The target is a surface antigen domain-containing protein from Acidocella aminolytica.

Target sequence: MSGIPTGVMTSGDWSAFQAAAQKLLGEMPSTLGQHQDWKGPSGASGTLTIERIYEKDDMPCRTLGSVFNTKTNPGTYQYKLNMCRDSKGEWKILS

Starting nanobody, numbered sequentially along the chain: DVQLVESGGGLVQPGGSLRLSCAYSGSTLFLNRIDWYRQAPGKERELVAGIKTAATSYADSTNYADSVKGRFTISRDSAKNTVYLQMNSLKPEDTAVYYCNAHDPFRPPEDDYWGQGTQVTVSS

The predicted pose of the binder on its target:
Amino acid sequence: MSGIPTGVMTSGDWSAFQAAAQKLLGEMPSTLGQHQDWKGPSGASGTLTIERIYEKDDMPCRTLGSVFNTKTNPGTYQYKLNMCRDSKGEWKILS
Amino acid sequence: DVQLVESGGGLVQPGGSLRLSCAYSGSTLFLNRIDWYRQAPGKERELVAGIKTAATSYADSTNYADSVKGRFTISRDSAKNTVYLQMNSLKPEDTAVYYCNAHDPFRPPEDDYWGQGTQVTVSS
Repeated sequence: MSGIPTGVMTSGDWSAFQAAAQKLLGEMPSTLGQHQDWKGPSGASGTLTIERIYEKDDMPCRTLGSVFNTKTNPGTYQYKLNMCRDSKGEWKILS
Repeated sequence: DVQLVESGGGLVQPGGSLRLSCAYSGSTLFLNRIDWYRQAPGKERELVAGIKTAATSYADSTNYADSVKGRFTISRDSAKNTVYLQMNSLKPEDTAVYYCNAHDPFRPPEDDYWGQGTQVTVSS
């Protein structure tokens, strides 16, 4: 369930956000507090940070904290996403 | 952005089989579900089958419309970023355009991704 309001991020902004997540998840070993800045084409920008390193159902998992701003709807947005490396070896969203 | 491309539709006789493919690409990291829908002329689009694509240490979670249970099987090949719909024992009422739909939980439902559709016609 997303807490991000409709229309604050463009498709390109979401792609930049996802690329930052992929870069963080691909850097090994993972370190608490490791972060990746990103900037989207519409002026949205933020930082993804590894806030938790854990396991669930024998899968390695990370909580990524997101703090970002947009020009379309000014304000600071915060969101957390949980990503796990599944049994097929791919990082996927937990739920 | 996410792109979905359906394939495998065609004309088949009642009792026959087809396998549909939905190849997904682009910014797919957050996709947590891929569904097949179908729409026959003059009818509303309806869910046929769905598969969760979120991380799991278990077998993939699947669901089916009652009208296709036991005849259709949804599956995925994560290495190929492809979801399949195996359709057996086809009936004329299965005639429809079949659409692939992908869900990203960080986007509102109206921003779900849809393919262009593939026609399935079951006719003698």

Every structure and binding outcome here is a computed prediction, with no measured affinity behind it.

## Mutant 1: Y58I + F106Y + R107W

With Y58I in CDR2 and F106Y + R107W in CDR3, the binder is expected to bind less tightly than the starting design. Neither version docks convincingly, so there are no reliable contacts to explain the drop. We keep the starting sequence.

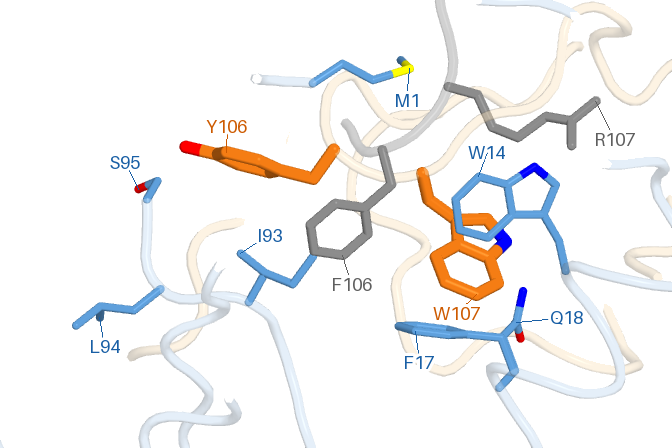
F106Y + R107W near target W14, F17, Q18 and I93, with old side chains gray, new ones orange and target residues blue. These views use one predicted model apiece and draw its polar contacts as dashes; only those that persist from model to model count as bonds in the text.

## Mutant 2: D104G + P105Y + P108R

Let's talk about D104G + P105Y + P108R, all in CDR3. They hurt predicted binding. Losing two prolines and adding a glycine could loosen the loop, but with the pose still uncertain that is only a guess. The starting design stays.

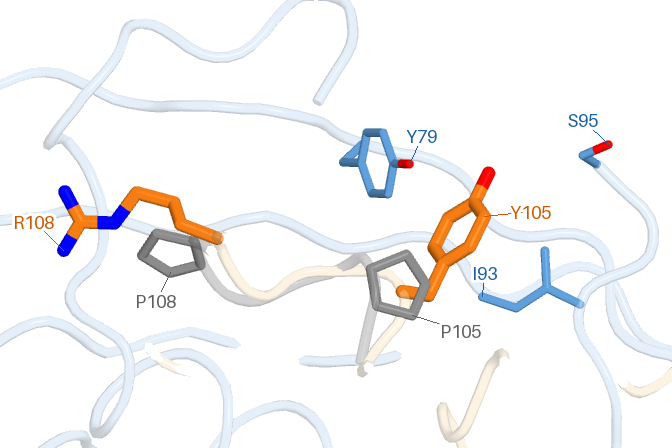
P105Y + P108R near target Y79, I93 and S95, with the old binder laid onto the new pose.

## Mutant 3: N32D + A54L

After N32D + A54L, the binder is predicted to hold the target more tightly than the starting design does. A credible pose now emerges, with L54 in CDR2 resting against I93 on a target strand, while D32 in CDR1 finds no stable partner. The larger hydrophobic side chain plausibly provides a foothold, though the two swaps are not separated. This becomes the best design so far.

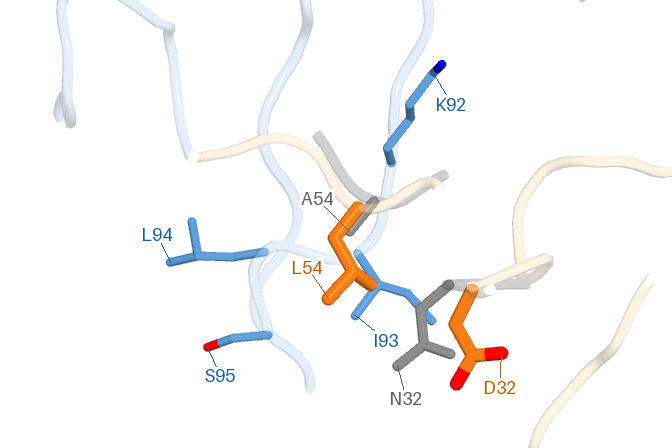
A54L + N32D beside target K92, I93, L94 and S95.

## Mutant 4: A55S + D104M

The model says A55S + D104M strengthens the interface. In CDR2, A55 lies against target M59 and K92 and pairs its backbone with I93, whereas S55 only grazes K56, L94 and S95. In CDR3, methionine replaces an unengaged aspartate and meets W14 on the target helix, a natural partner for a nonpolar chain.

The pose also shifts. Binder L54 gains target M59 and C84, D32 reaches target I93, and binder R76 moves away from the like charge of target K92, although CDR3 gives up hydrogen bonds to target W14 and S15. We can't divide the credit, and both swaps carry forward.

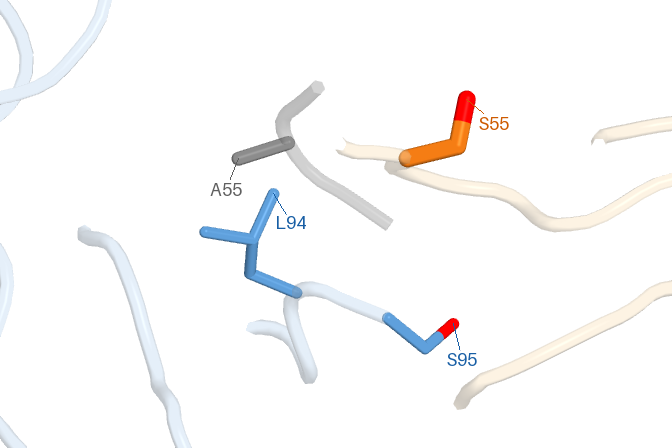
A55S near target L94 and S95, with the old binder laid onto the new pose.

## Mutant 5: L54G

Bearing L54G, the binder is predicted to bind much less strongly. The leucine sits against target M59, C84, I93 and L94, with its backbone hydrogen-bonded to S95; with glycine, no reliable pose remains. This single swap suggests that the side chain anchors CDR2, and glycine's flexibility may add to the cost. L54 stays.

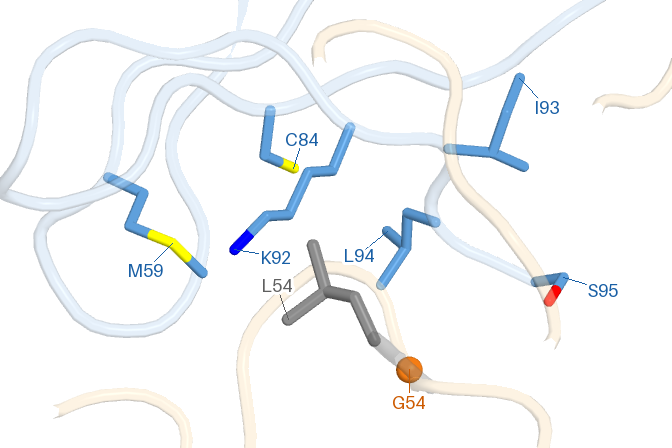
L54G laid onto the earlier pose, among target M59, C84, I93, L94 and S95.

## Mutant 6: F30A + R107Y

Carrying F30A + R107Y, the modelled complex appears far less stable than the best design so far, and its pose becomes uncertain. F30 in CDR1 bridges the target's helix (W14, F17, Q18, A21) and strands (L81, M83, I93), a span alanine cannot cover. That is my main suspect, but binder R107 also touches target W14 and pairs its backbone with G7, so either swap could matter. Neither is kept.

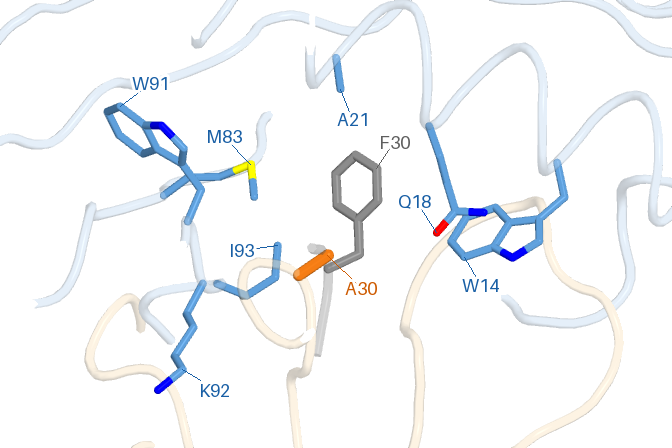
F30A laid onto the earlier pose, near target W14, Q18, A21, M83 and I93.

## Mutant 7: T28G + L31E + L54F

With T28G + L31E + L54F, the binder is expected to bind far less tightly. In CDR1, T28 has no lasting contact and L31 just brushes target I93, so L54 is the only well-engaged residue changed. The mutant has no convincing pose. A rigid ring may not fit where leucine does, or glutamate may sit badly near the hydrophobic surface. We drop all three.

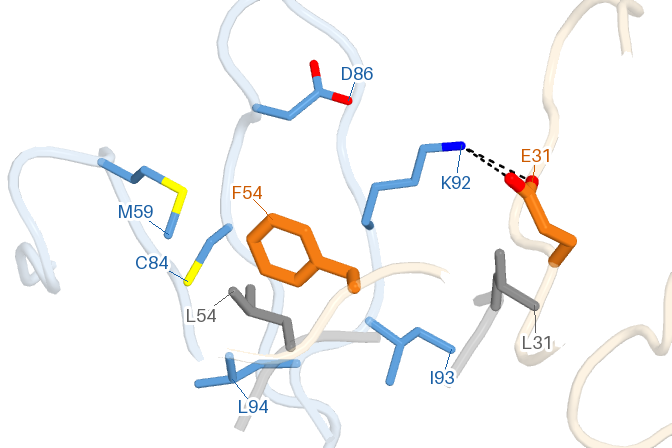
L54F + L31E near target M59, C84, K92, I93 and L94.

## Mutant 8: L31I

Let's talk about L31I on its own. It helps predicted binding. The slight touch on target I93 disappears and the isoleucine makes no steady contact, so the benefit looks indirect, perhaps through the shape of CDR1.

The binder resettles: K52 hydrogen-bonds to the backbone of target S95, F106 pairs its backbone with target I4, and P108 meets target P5. In exchange, F106 and P108 lose packing on target W14, and F106 on I4. This is now the best design so far.

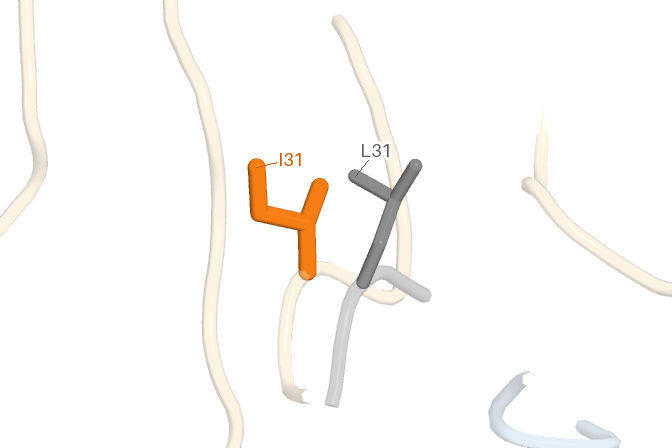
L31I, with no target residue close enough to be drawn.

## Mutant 9: L29T + Y58D

After L29T + Y58D, the binder is predicted to hold on about as tightly as the best design so far. L29 in CDR1 lies against target Q22, M83 and W91. Threonine keeps W91, gives up M83 and hydrogen-bonds to Q22, which suits a partly polar spot. Binder position 58 is unengaged either way.

Elsewhere, CDR3 gains contacts with target W14 and Q18 but loses F68 and the I4 backbone bond, while binder F30 leaves target F17. The trades seem to cancel, and the pair is not adopted here.

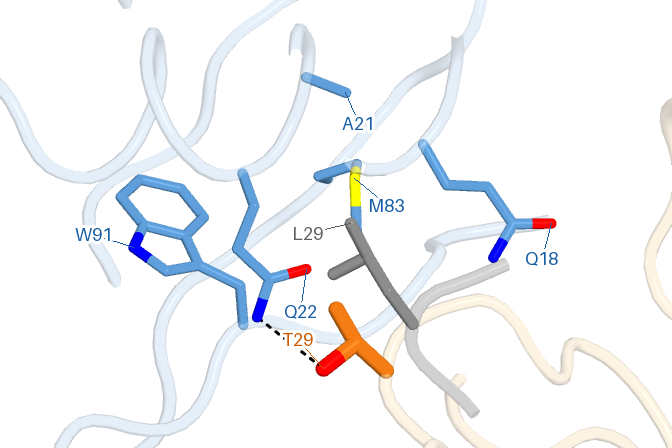
L29T beside target Q18, A21, Q22, M83 and W91.

## Mutant 10: L54D + S55R + D111R

The model says L54D + S55R + D111R greatly weakens the interface, leaving no dependable pose. Aspartate brings a charge to where leucine contacts target M59, C84, K92 and L94. Arginine crowds in next door, where serine only skims the strand, and CDR3 loses the aspartate that hydrogen-bonds to target T6. Any of these could contribute, and none is kept.

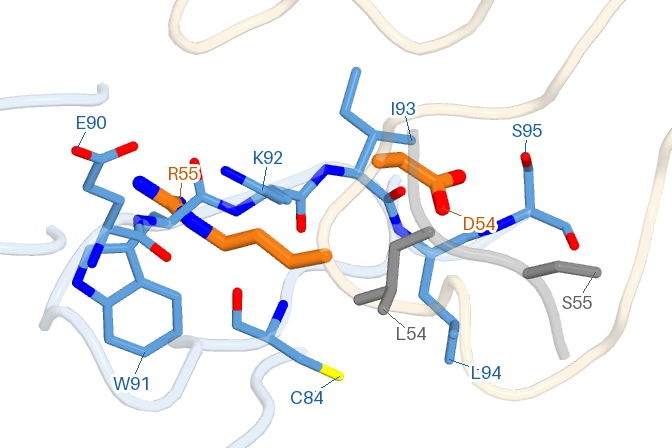
L54D + S55R laid onto the earlier pose, near target C84, K92, I93, L94 and S95.

## Mutant 11: L29T + T53S + Y58D

Bearing L29T + T53S + Y58D, the binder is predicted to bind more strongly. T29 again hydrogen-bonds to target Q22 and rests on W91, and D58 stays unengaged. Since those two swaps were neutral together, T53S makes the difference, at least in their company.

T53 grazes target K92 and I93, and serine grazes only I93. Removing the methyl may let CDR2 settle along the strand, because neighbouring L54 gains a backbone bond to I93, though it loses C84. Binder F106 adds target K80, while F30 loses target F17 and I93. All three swaps join the best design so far.

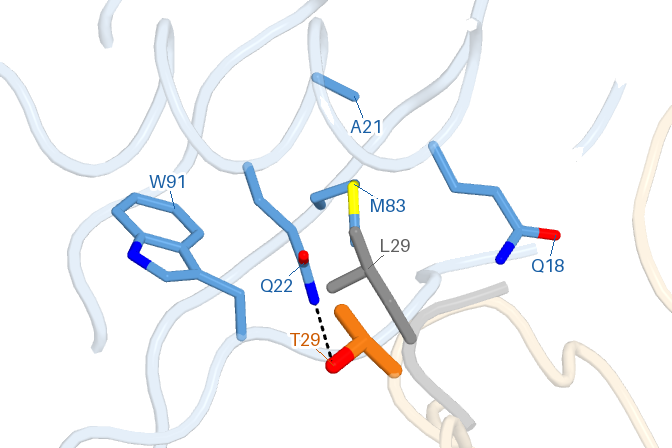
L29T with target Q18, A21, Q22, M83 and W91 around it.

## Mutant 12: S55T

Carrying S55T, the modelled complex appears much less stable than the best design so far. Serine lightly touches target K56, L94 and S95, and threonine actually gains a backbone hydrogen bond to K56. However, binder K52 loses its packing on target S95, and CDR3 trades target L81 and the I4 backbone bond for Y79 and Q18. The branched side chain may nudge the whole binder out of place, though the contacts hardly explain so large a loss. S55 stays.

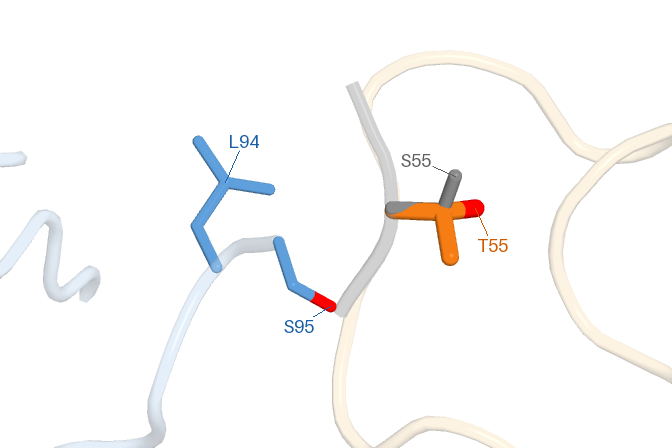
S55T next to target L94 and S95.

## Mutant 13: F30Y + S55T

With F30Y + S55T, the binder is expected to bind far less tightly. F30 lies against target Q18, A21, Q22, L81 and M83. Tyrosine hydrogen-bonds to the backbone of Q18 and Q22 but loses L81, and binder T29 loses its own bond to Q22. T55 only skims the target, and CDR3 again lets go of target L81 and the I4 bond. S55T alone is already very costly, so we can say only that tyrosine fails to rescue it. Both are dropped.

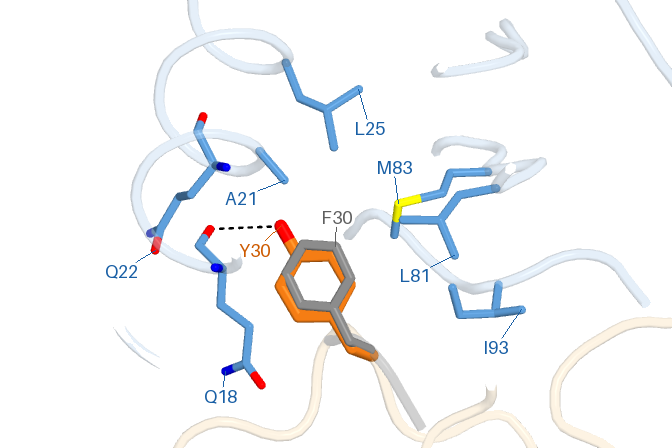
F30Y among target Q18, A21, Q22, L81 and M83.

## Mutant 14: D32N + L54E + D111K

Let's talk about D32N + L54E + D111K. They badly hurt predicted binding. Binder position 32 keeps touching target I93, and position 111 moves from grazing target T6 and W14 to resting on S11.

The striking change is at 54, where glutamate loses leucine's packing and both backbone bonds to the target strand, and only brushes M1, L94 and S95. The pose shifts, and binder T56 loses its hold on that strand too. New contacts, including a salt bridge from binder D58 to target K56, don't compensate. Charge at this largely nonpolar site is the likeliest cause, and we keep none of the swaps.

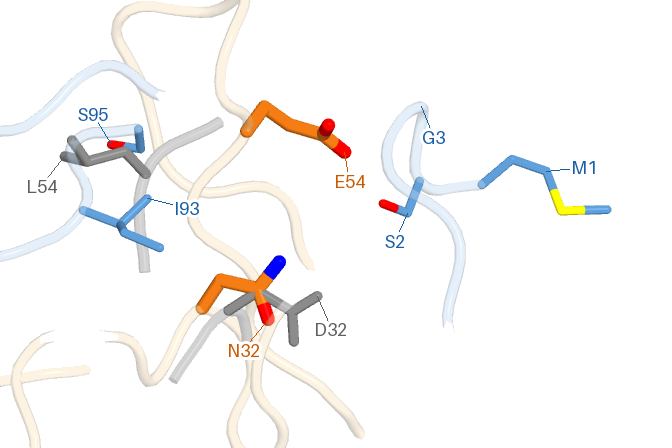
L54E + D32N near target M1, I93 and S95, with the old binder laid onto the new pose.

## Mutant 15: S53T + F106P + P108W

After S53T + F106P + P108W, the binder is predicted to hold on far more loosely than the best design so far. F106 contacts target W14, F17, F68, Y79, K80 and L81 and pairs its backbone with I4. Proline, with no aromatic ring or backbone NH, keeps none of this.

The pose shifts, and W108 takes over part of that patch, abandoning the contacts P108 makes with target I4, P5 and T6. With threonine back at 53, binder L54 loses its backbone bond to target I93. Losing F106 probably matters most, but it is not tested alone. All three are set aside.

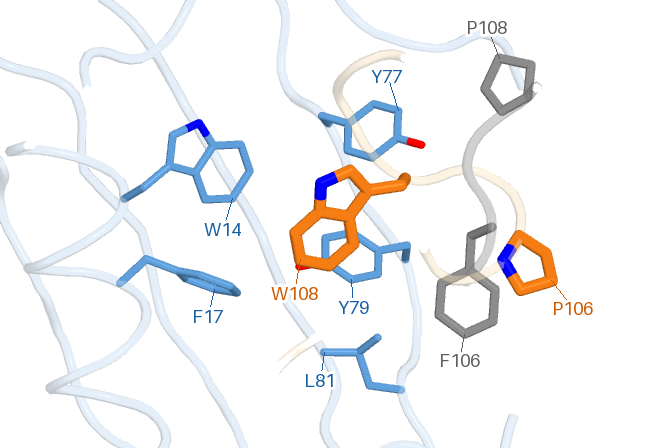
F106P + P108W near target W14, F17, Y79 and L81, with the old binder laid onto the new pose.

## Mutant 16: P108Y

The model says P108Y weakens the interface. Proline nestles against I4, P5 and T6 in the target's N-terminal loop, whereas tyrosine reaches to G7, M9 and T10 and hydrogen-bonds to T72. Despite some gains elsewhere, the binder loses the bonds from F106 to target I4 and from T29 to target Q22. The compact, rigid proline probably holds CDR3 in a better shape, so it stays.

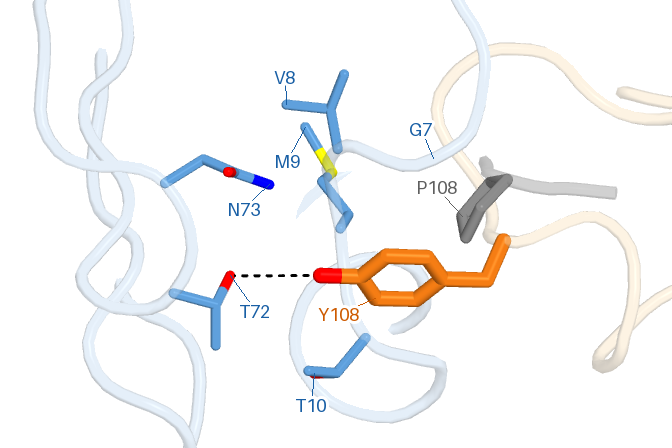
P108Y near target G7, M9, T10 and T72, with the old binder laid onto the new pose.

## Mutant 17: S53N + S55T + P108F

Bearing S53N + S55T + P108F, the binder is predicted to bind much less strongly, and no trustworthy pose remains. Both serines beside the target strand are enlarged, and the proline against target I4, P5 and T6 is replaced. This fits the results for S55T and P108Y, but says little about asparagine at 53. None carries forward.

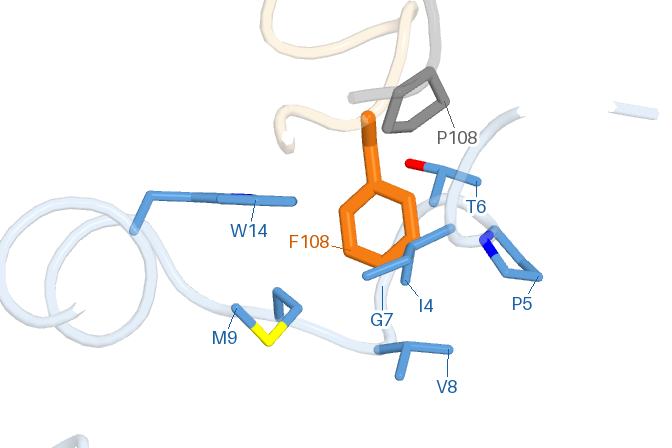
P108F laid onto the earlier pose, near target I4, P5, T6 and W14.

## What the target wants

The best design overall is mutant 11, which carries L29T + L31I + N32D + T53S + A54L + A55S + Y58D + D104M. It has a confident modelled interface and is predicted to bind far better than the start.

Final sequence: DVQLVESGGGLVQPGGSLRLSCAYSGSTTFIDRIDWYRQAPGKERELVAGIKSLSTSDADSTNYADSVKGRFTISRDSAKNTVYLQMNSLKPEDTAVYYCNAHMPFRPPEDDYWGQGTQVTVSS

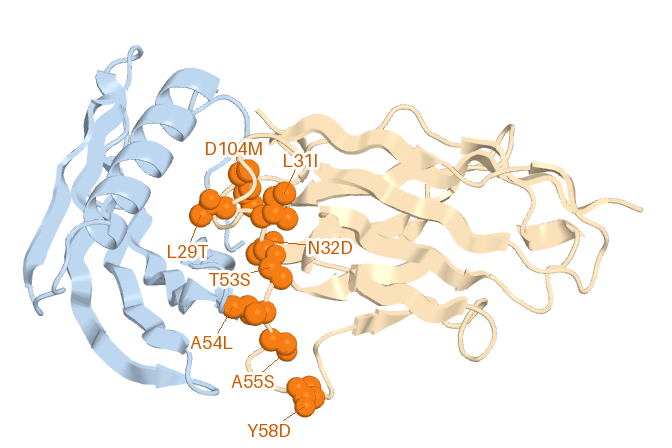
The final complex, with the target pale blue, the binder pale orange and side chains that differ from the start as orange spheres.

The predictions favor a grip from all three loops. In CDR2, they favor leucine at 54, against target M59, K92 and L94, with the backbones of binder 54 and 56 pairing with the target strand at I93 and S95. Small serines suit the flanking positions 53 and 55.

In CDR1, they favor phenylalanine at 30, between the target helix and L81 and M83. Binder position 29, beside target Q22 and W91, accommodates threonine or leucine, and isoleucine at 31 seems to help indirectly. In CDR3, they favor phenylalanine at 106 for the aromatic patch of target W14, F17, F68 and Y79, and proline at 108 against the N-terminal loop.

The clearest swaps to avoid are glycine at binder 54, threonine at 55 and tyrosine at 108. Acidic or aromatic residues at 54, and loss of the ring at 30 or 106, also fare poorly, though only in combination with other swaps. Throughout, an extra hydrogen bond or salt bridge is not predicted to make up for disturbing the hydrophobic anchors and backbone pairing.